# Side-chain changes in a minibinder against a Panacea domain protein

A lone arginine stood among the aromatic side chains of the target site, a surface of helices and loops on an antitoxin SocA-like Panacea domain-containing protein from unclassified archaea. A 71-residue minibinder faced it with four strands and a loop. All structures and binding effects described here were predicted by computation, and none was measured.

Target sequence: MAVSLRKKKLAGFVEALKEASVLDFKVSYFNNRLKLQKLVYLADAYYRIKLGYGNSYNMYIHGPYSPNLAEDYYKIDIITPAETVNLTDEFTRLVKGKSEEWLELAATALMIRKRYPEIDENHVIKLVRSGKPWAEEEVLKDIITELRI

Starting binder sequence: MDLFAIELEGHYTDEEVKEYVKKNYPDFKLELIEKLSIKPDDEDGIYEYLYKFRDKDGNIHYINVLSDKEN

Each round changed the binder and compared the variant with the baseline, the best design up to that point.

## The sheet and the target's Tyr60 loop

Round 1 combined I6F/E48R. Binder Ile6 only grazed target Tyr60, while Glu48 formed a salt bridge with target Arg33 and hydrogen bonds to target Tyr65 and Tyr73. Once both changes were made, predicted binding was far weaker, and the starting design remained the baseline. No reliable complex emerged. Arginine facing Arg33 probably turned attraction into repulsion, although I6F may also have contributed.

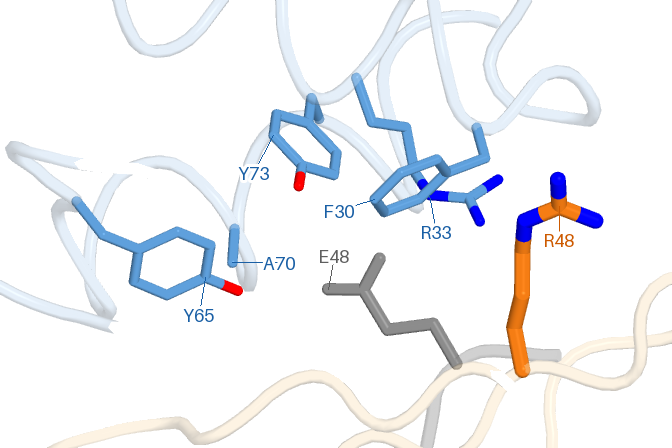
E48R near target Phe30, Arg33, Tyr65 and Tyr73, with the old side chain in gray, the new one in orange and target residues in blue. Dashes in these pictures mark polar contacts in a single prediction; the discussion ignores those that don't recur across predictions.

Round 2 tested E9I on the first strand, where the glutamate lay against target Ile61. The change was about neutral for predicted binding and was not kept. Isoleucine touched the same residue, suggesting that this contact neither needed a charge nor gained much from a more hydrophobic side chain.

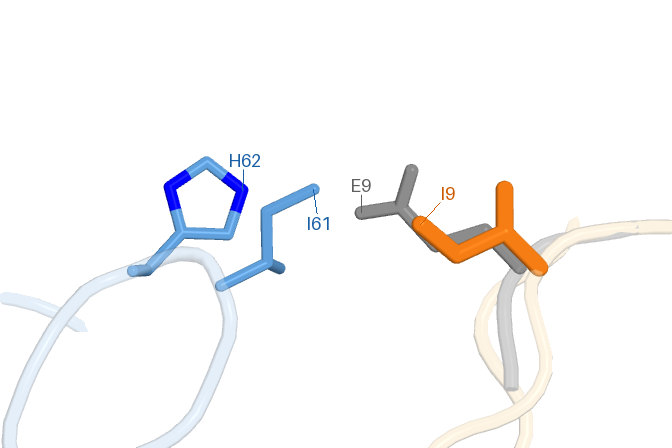
E9I beside target Ile61 and His62.

Round 3 introduced A5S/P40S. Binder Ala5 rested on target Tyr60 and hydrogen-bonded to it through the backbone, while Pro40, in the loop, barely reached target Ser28. With the serines introduced, predicted binding improved, and the variant became the baseline. Ser5 contacted target Tyr60 and Pro67, and Ser40 hydrogen-bonded to target Arg33, which lost its bond to the backbone of binder Ile46. Binder Ile6 and Glu7 gained hydrogen bonds to target Tyr60 and Ile61, respectively. Either the new hydroxyl beside Arg33 or the better-anchored first strand could have explained the gain.

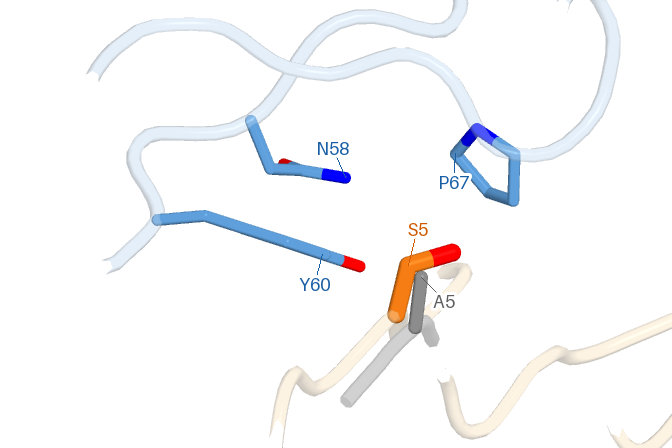
A5S with target Asn58, Tyr60 and Pro67.

Round 4 paired E7D/K52E. Binder Glu7 lay against target Tyr60 and Ile61 and bonded to the Ile61 backbone, while Lys52 formed a salt bridge with target Glu71. Predicted affinity was severely compromised, and the pair was discarded. The variant had no dependable binding pose. Aspartate may have been too short to reach the backbone, and Glu52 would have faced a like charge, but the effects were not separated.

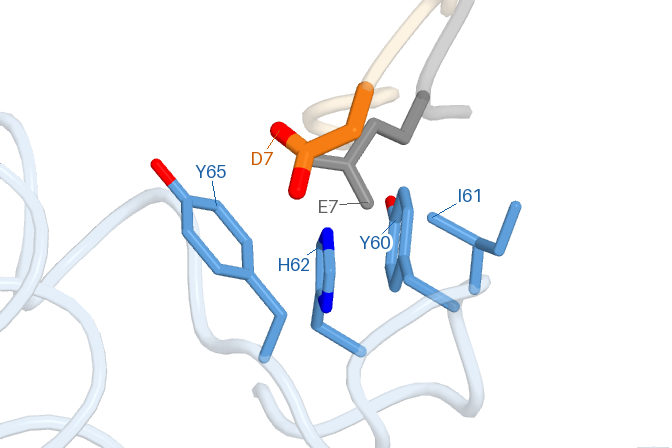
E7D with target Tyr60, Ile61, His62 and Tyr65.

Round 5 made the single change N64H on the fourth strand, where asparagine touched and hydrogen-bonded to target Tyr65. This appeared to help predicted binding greatly, and it entered the baseline. His64 packed against both Tyr60 and Tyr65 of the target, its flat ring probably suiting the two tyrosines better than a small amide did. Binder Leu36 also reached target Lys75, and Glu48 exchanged its hydrogen bond to target Tyr65 for one to Tyr74.

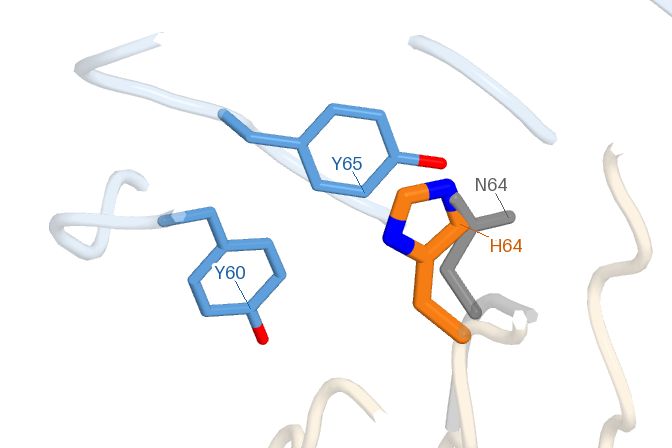
N64H with target Tyr60 and Tyr65.

## The Glu71 helix and the flanking loops

Round 6 tested L36I on the second strand, where leucine covered target Glu71, Tyr74 and Lys75. With isoleucine included, the binder was predicted to fall far short of the baseline, so leucine stayed. Ile36 retained Glu71 and Tyr74 but missed Lys75, and binder Ile38 and Glu43 lost contact with target Ser28 and Phe30, respectively. Branching close to the backbone probably gave the wrong shape for reaching along this helix.

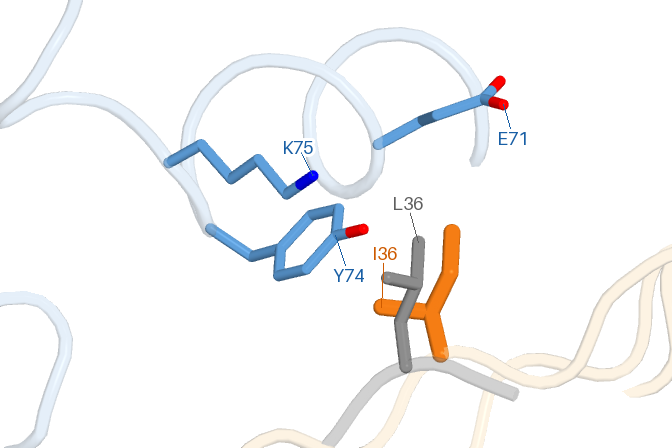
L36I against target Glu71, Tyr74 and Lys75.

Round 7 combined E7F/E48K. Binder Glu7 still bonded to the backbone of target Ile61, and Glu48 engaged target Phe30, Arg33 and Tyr74. Once these were replaced, the binder was predicted to bind far more loosely, and neither change was retained. No convincing complex was found. Phenylalanine could not supply the side-chain hydrogen bond, and lysine, like arginine earlier, would probably have been repelled by Arg33.

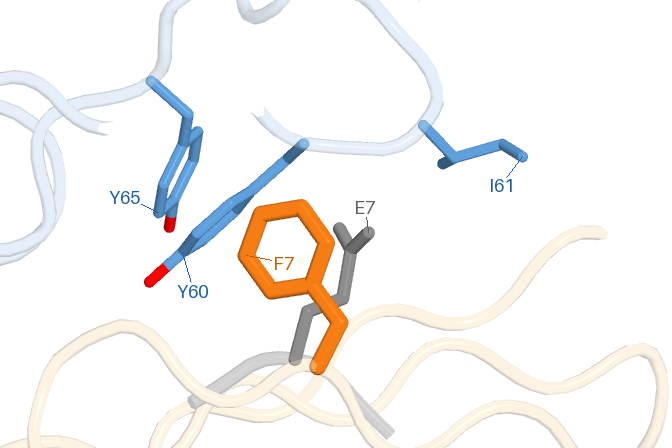
E7F laid onto the baseline pose, with target Tyr60, Ile61 and Tyr65.

Round 8 introduced S40D/K52N. Binder Ser40 hydrogen-bonded to target Arg33, while Lys52 paired with target Glu71 but also lay near the like-charged Lys75. The changes badly hurt predicted binding and were dropped. The binder's placement became uncertain. Asparagine could not preserve the salt bridge, and aspartate, though complementary to Arg33, added charge to an already acidic binder loop. Either could have been responsible.

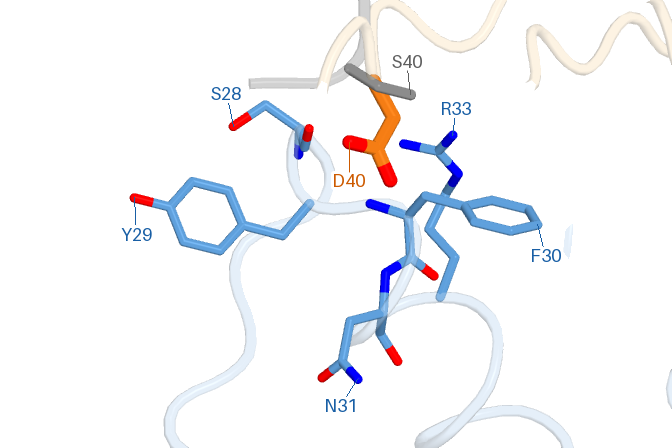
S40D laid onto the baseline pose, with target Ser28, Tyr29, Phe30, Asn31 and Arg33.

Round 9 paired E7Y/D42E. Binder Glu7 held its contacts with target Tyr60 and Ile61, while Asp42 touched target Tyr29 and Phe30 and hydrogen-bonded to the backbone of Phe30 and Asn31. When both were substituted, predicted binding weakened sharply, and the baseline stood. No pose could be assigned with confidence. Asp42 appeared to cap the start of a target helix, a role that a longer glutamate might fill poorly, and tyrosine may have been too bulky at position 7.

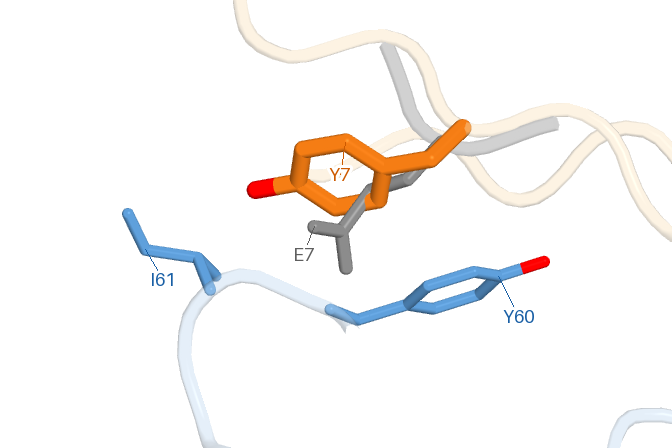
E7Y laid onto the baseline pose, with target Tyr60 and Ile61.

## The first and second strands

Round 10 made the changes L3G/E7Q/D27E. Binder Leu3 and Asp27 had no persistent target contact, whereas Glu7 touched target Tyr60 and Ile61. Predicted affinity improved, and all three changes were carried forward. Gln7 kept the Tyr60 contact and the hydrogen bond to the Ile61 backbone, while Gly3 and Glu27 stayed off the interface. Binder Tyr62 gained contact with target Asn68, but Leu36 lost target Lys75. Glutamine plausibly offered glutamate's reach without its charge, although the contacts did not clearly explain the gain or assign it to one change.

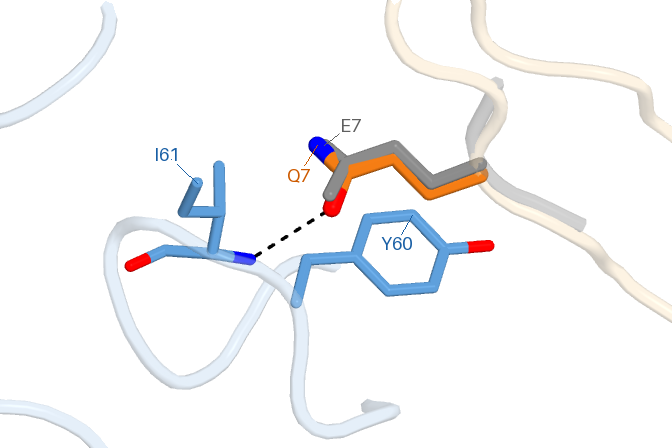
E7Q beside target Tyr60 and Ile61.

Round 11 combined F4I/L36F. Binder Phe4 made no lasting contact with the target, and Leu36 now touched only target Glu71 and Tyr74. The pair seemed to help predicted binding and joined the baseline. Phe36 spanned target Glu71, Tyr74 and Lys75, so the broad ring probably covered the helix more fully. Ile4 remained off the interface, but neighboring Ser5 gained hydrogen bonds to target Asn58 and Tyr60, leaving room for an indirect contribution from F4I.

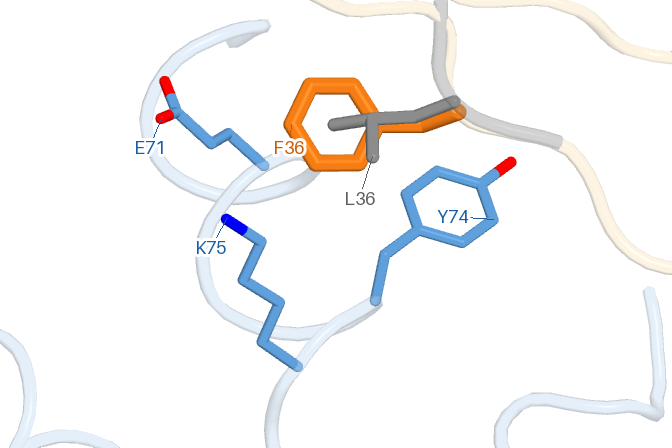
L36F against target Glu71, Tyr74 and Lys75.

## The surfaces around Pro67 and Phe30

Round 12 tested L50I/Y62S. Binder Leu50 sat against target Pro67, Ala70 and Glu71, while Tyr62 touched target Pro67 and Asn68 and hydrogen-bonded to Glu71. With this pair included, the binder was expected to perform far below the baseline, which was retained. Ile50 only brushed Ala70 and Glu71, and Ser62 kept the hydrogen bond without the ring's packing. Binder Ser5 and Gln7 also lost hydrogen bonds. Poorer coverage of the helix around Pro67 was the likely cause.

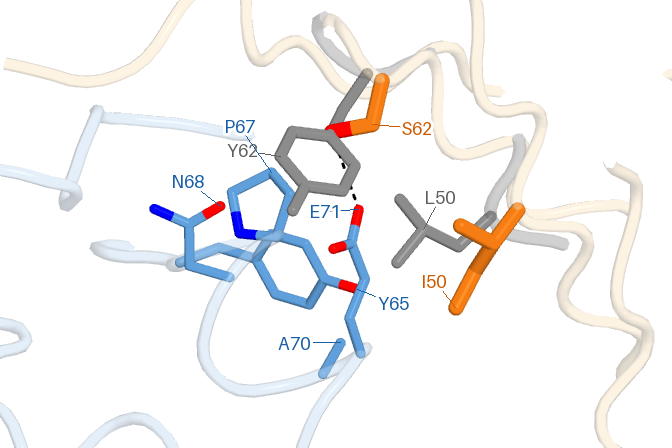
L50I/Y62S with target Tyr65, Pro67, Asn68, Ala70 and Glu71.

Round 13 introduced D42E/Y62F. Binder Asp42 bonded to the backbone of target Phe30 and Asn31, and Tyr62 to target Glu71. Once both changes were in place, modelled binding was much looser, and they were set aside. The complex could not be placed reliably. Phenylalanine lacked the hydroxyl needed for the Glu71 bond, and glutamate may have disturbed the helix cap. D42E had now appeared in two poor variants, though never alone.

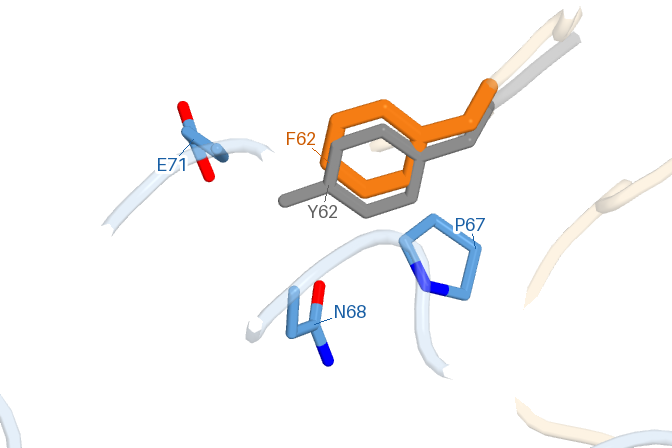
Y62F with target Pro67, Asn68 and Glu71.

Round 14 combined I38Y/S40M/L66T. Binder Ile38 touched target Val27, Ser28 and Tyr74, Ser40 bonded to target Arg33, and Leu66 rested on target Phe30. The changes strongly hurt predicted binding and were not adopted. Tyr38 kept the same partners, Met40 traded the Arg33 bond for contact with Phe30, and Thr66 lost steady contact altogether. Binder Asp41 also lost a hydrogen bond to target Ser28. The damage probably accumulated across this patch, with no single change isolated.

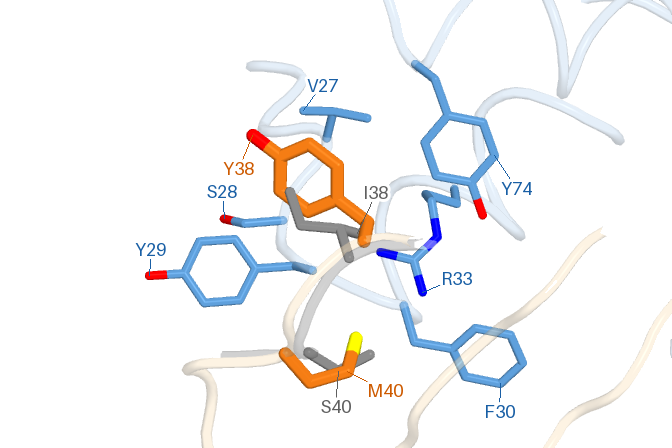
I38Y/S40M with target Val27, Ser28, Tyr29, Phe30, Arg33 and Tyr74.

Round 15 tested L50F alone, replacing the third-strand leucine that contacted target Pro67, Ala70 and Glu71. When phenylalanine was introduced, predicted binding weakened greatly, so leucine was kept. Phe50 touched target Tyr65 and Ala70 but lost Pro67 and Glu71, and binder Glu34 and Phe36 both lost target Lys75. The ring was probably too large for this space and shifted the sheet against the helix.

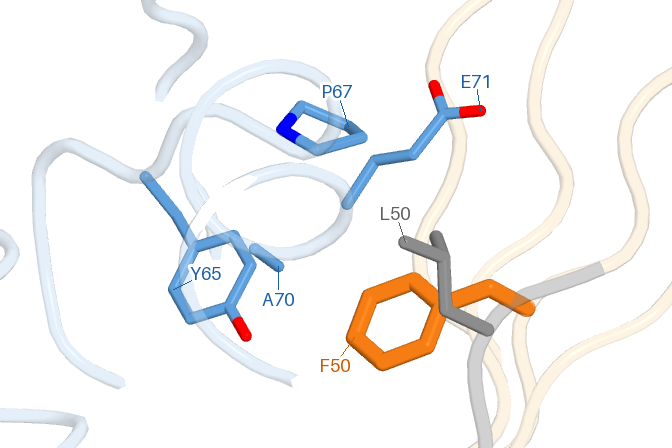
L50F with target Tyr65, Pro67, Ala70 and Glu71.

## The charged face of the helix

Round 16 made the single change K52D, at the lysine that packed against target Glu71 and formed a salt bridge with it. Predicted affinity was reduced, and the baseline was unchanged. Asp52 placed a negative charge near Glu71, and binder Ser5 exchanged its bonds to target Asn58 and Tyr60 for one to Asn68. Loss of the salt bridge was the likely cause, consistent with the paired variants that had carried glutamate or asparagine here.

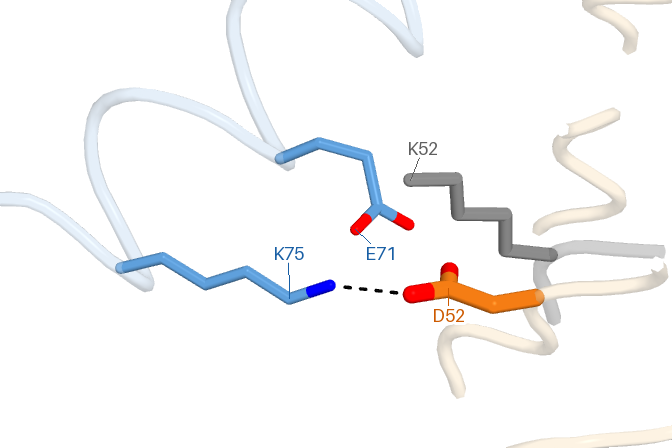
K52D near target Glu71 and Lys75.

Round 17 paired I6V/F36V. Binder Ile6 bonded to target Tyr60 through its backbone, and Phe36 covered target Glu71, Tyr74 and Lys75. The pair appeared to hurt predicted binding severely and was not kept. No trustworthy pose remained. Valine, branched like the earlier Ile36 and shorter still, probably could not span the helix, although an effect of I6V was not excluded.

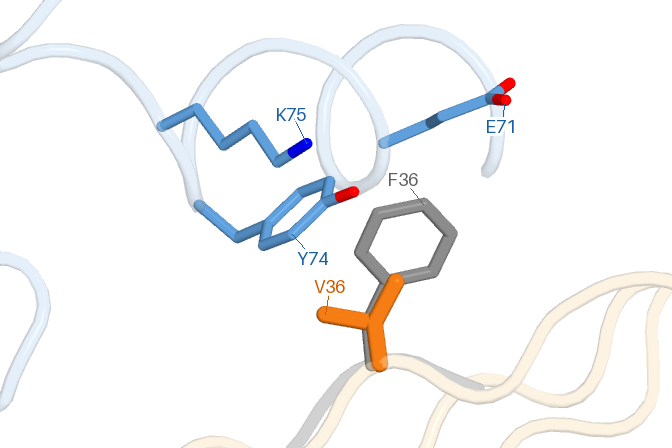
F36V against target Glu71, Tyr74 and Lys75.

## The interface as a whole

The best design came from round 11 and carried L3G/F4I/A5S/E7Q/D27E/L36F/P40S/N64H. Its interface was modelled with confidence, and its predicted binding was far better than that of the starting design.

Final binder sequence: MDGISIQLEGHYTDEEVKEYVKKNYPEFKLELIEKFSIKSDDEDGIYEYLYKFRDKDGNIHYIHVLSDKEN

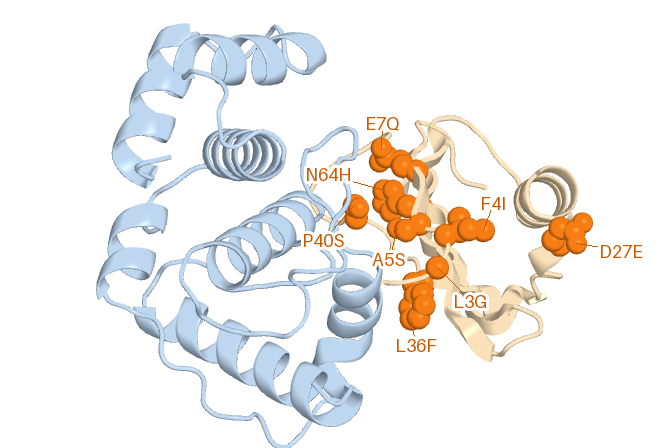
The final complex, with the target in pale blue, the binder in pale orange and side chains that differ from the start as orange spheres.

Along the target's Tyr60 loop, the predictions favored histidine at binder position 64, against Tyr60 and Tyr65, the clearest gain from a single change. Serine at 5 and glutamine at 7 supplied hydrogen bonds, although both arrived with other changes. Position 9 accepted glutamate or isoleucine.

On the target's Glu71 helix, the predictions favored a broad phenylalanine at binder position 36, leucine at 50, a tyrosine offering both ring and hydroxyl at 62, and a positive lysine at 52. Around target Phe30 and Arg33, the preferred design had a small hydroxyl at 40, a short aspartate at 42, a negative glutamate at 48, and hydrophobic residues at 38 and 66.

Single changes argued against isoleucine at binder position 36, phenylalanine at 50 and aspartate at 52. With less certainty, because they were tested only in combination, the predictions also disfavored a positive charge at 48, aspartate or an aromatic ring at 7, valine at 36, glutamate at 42, and loss of the tyrosine at 62.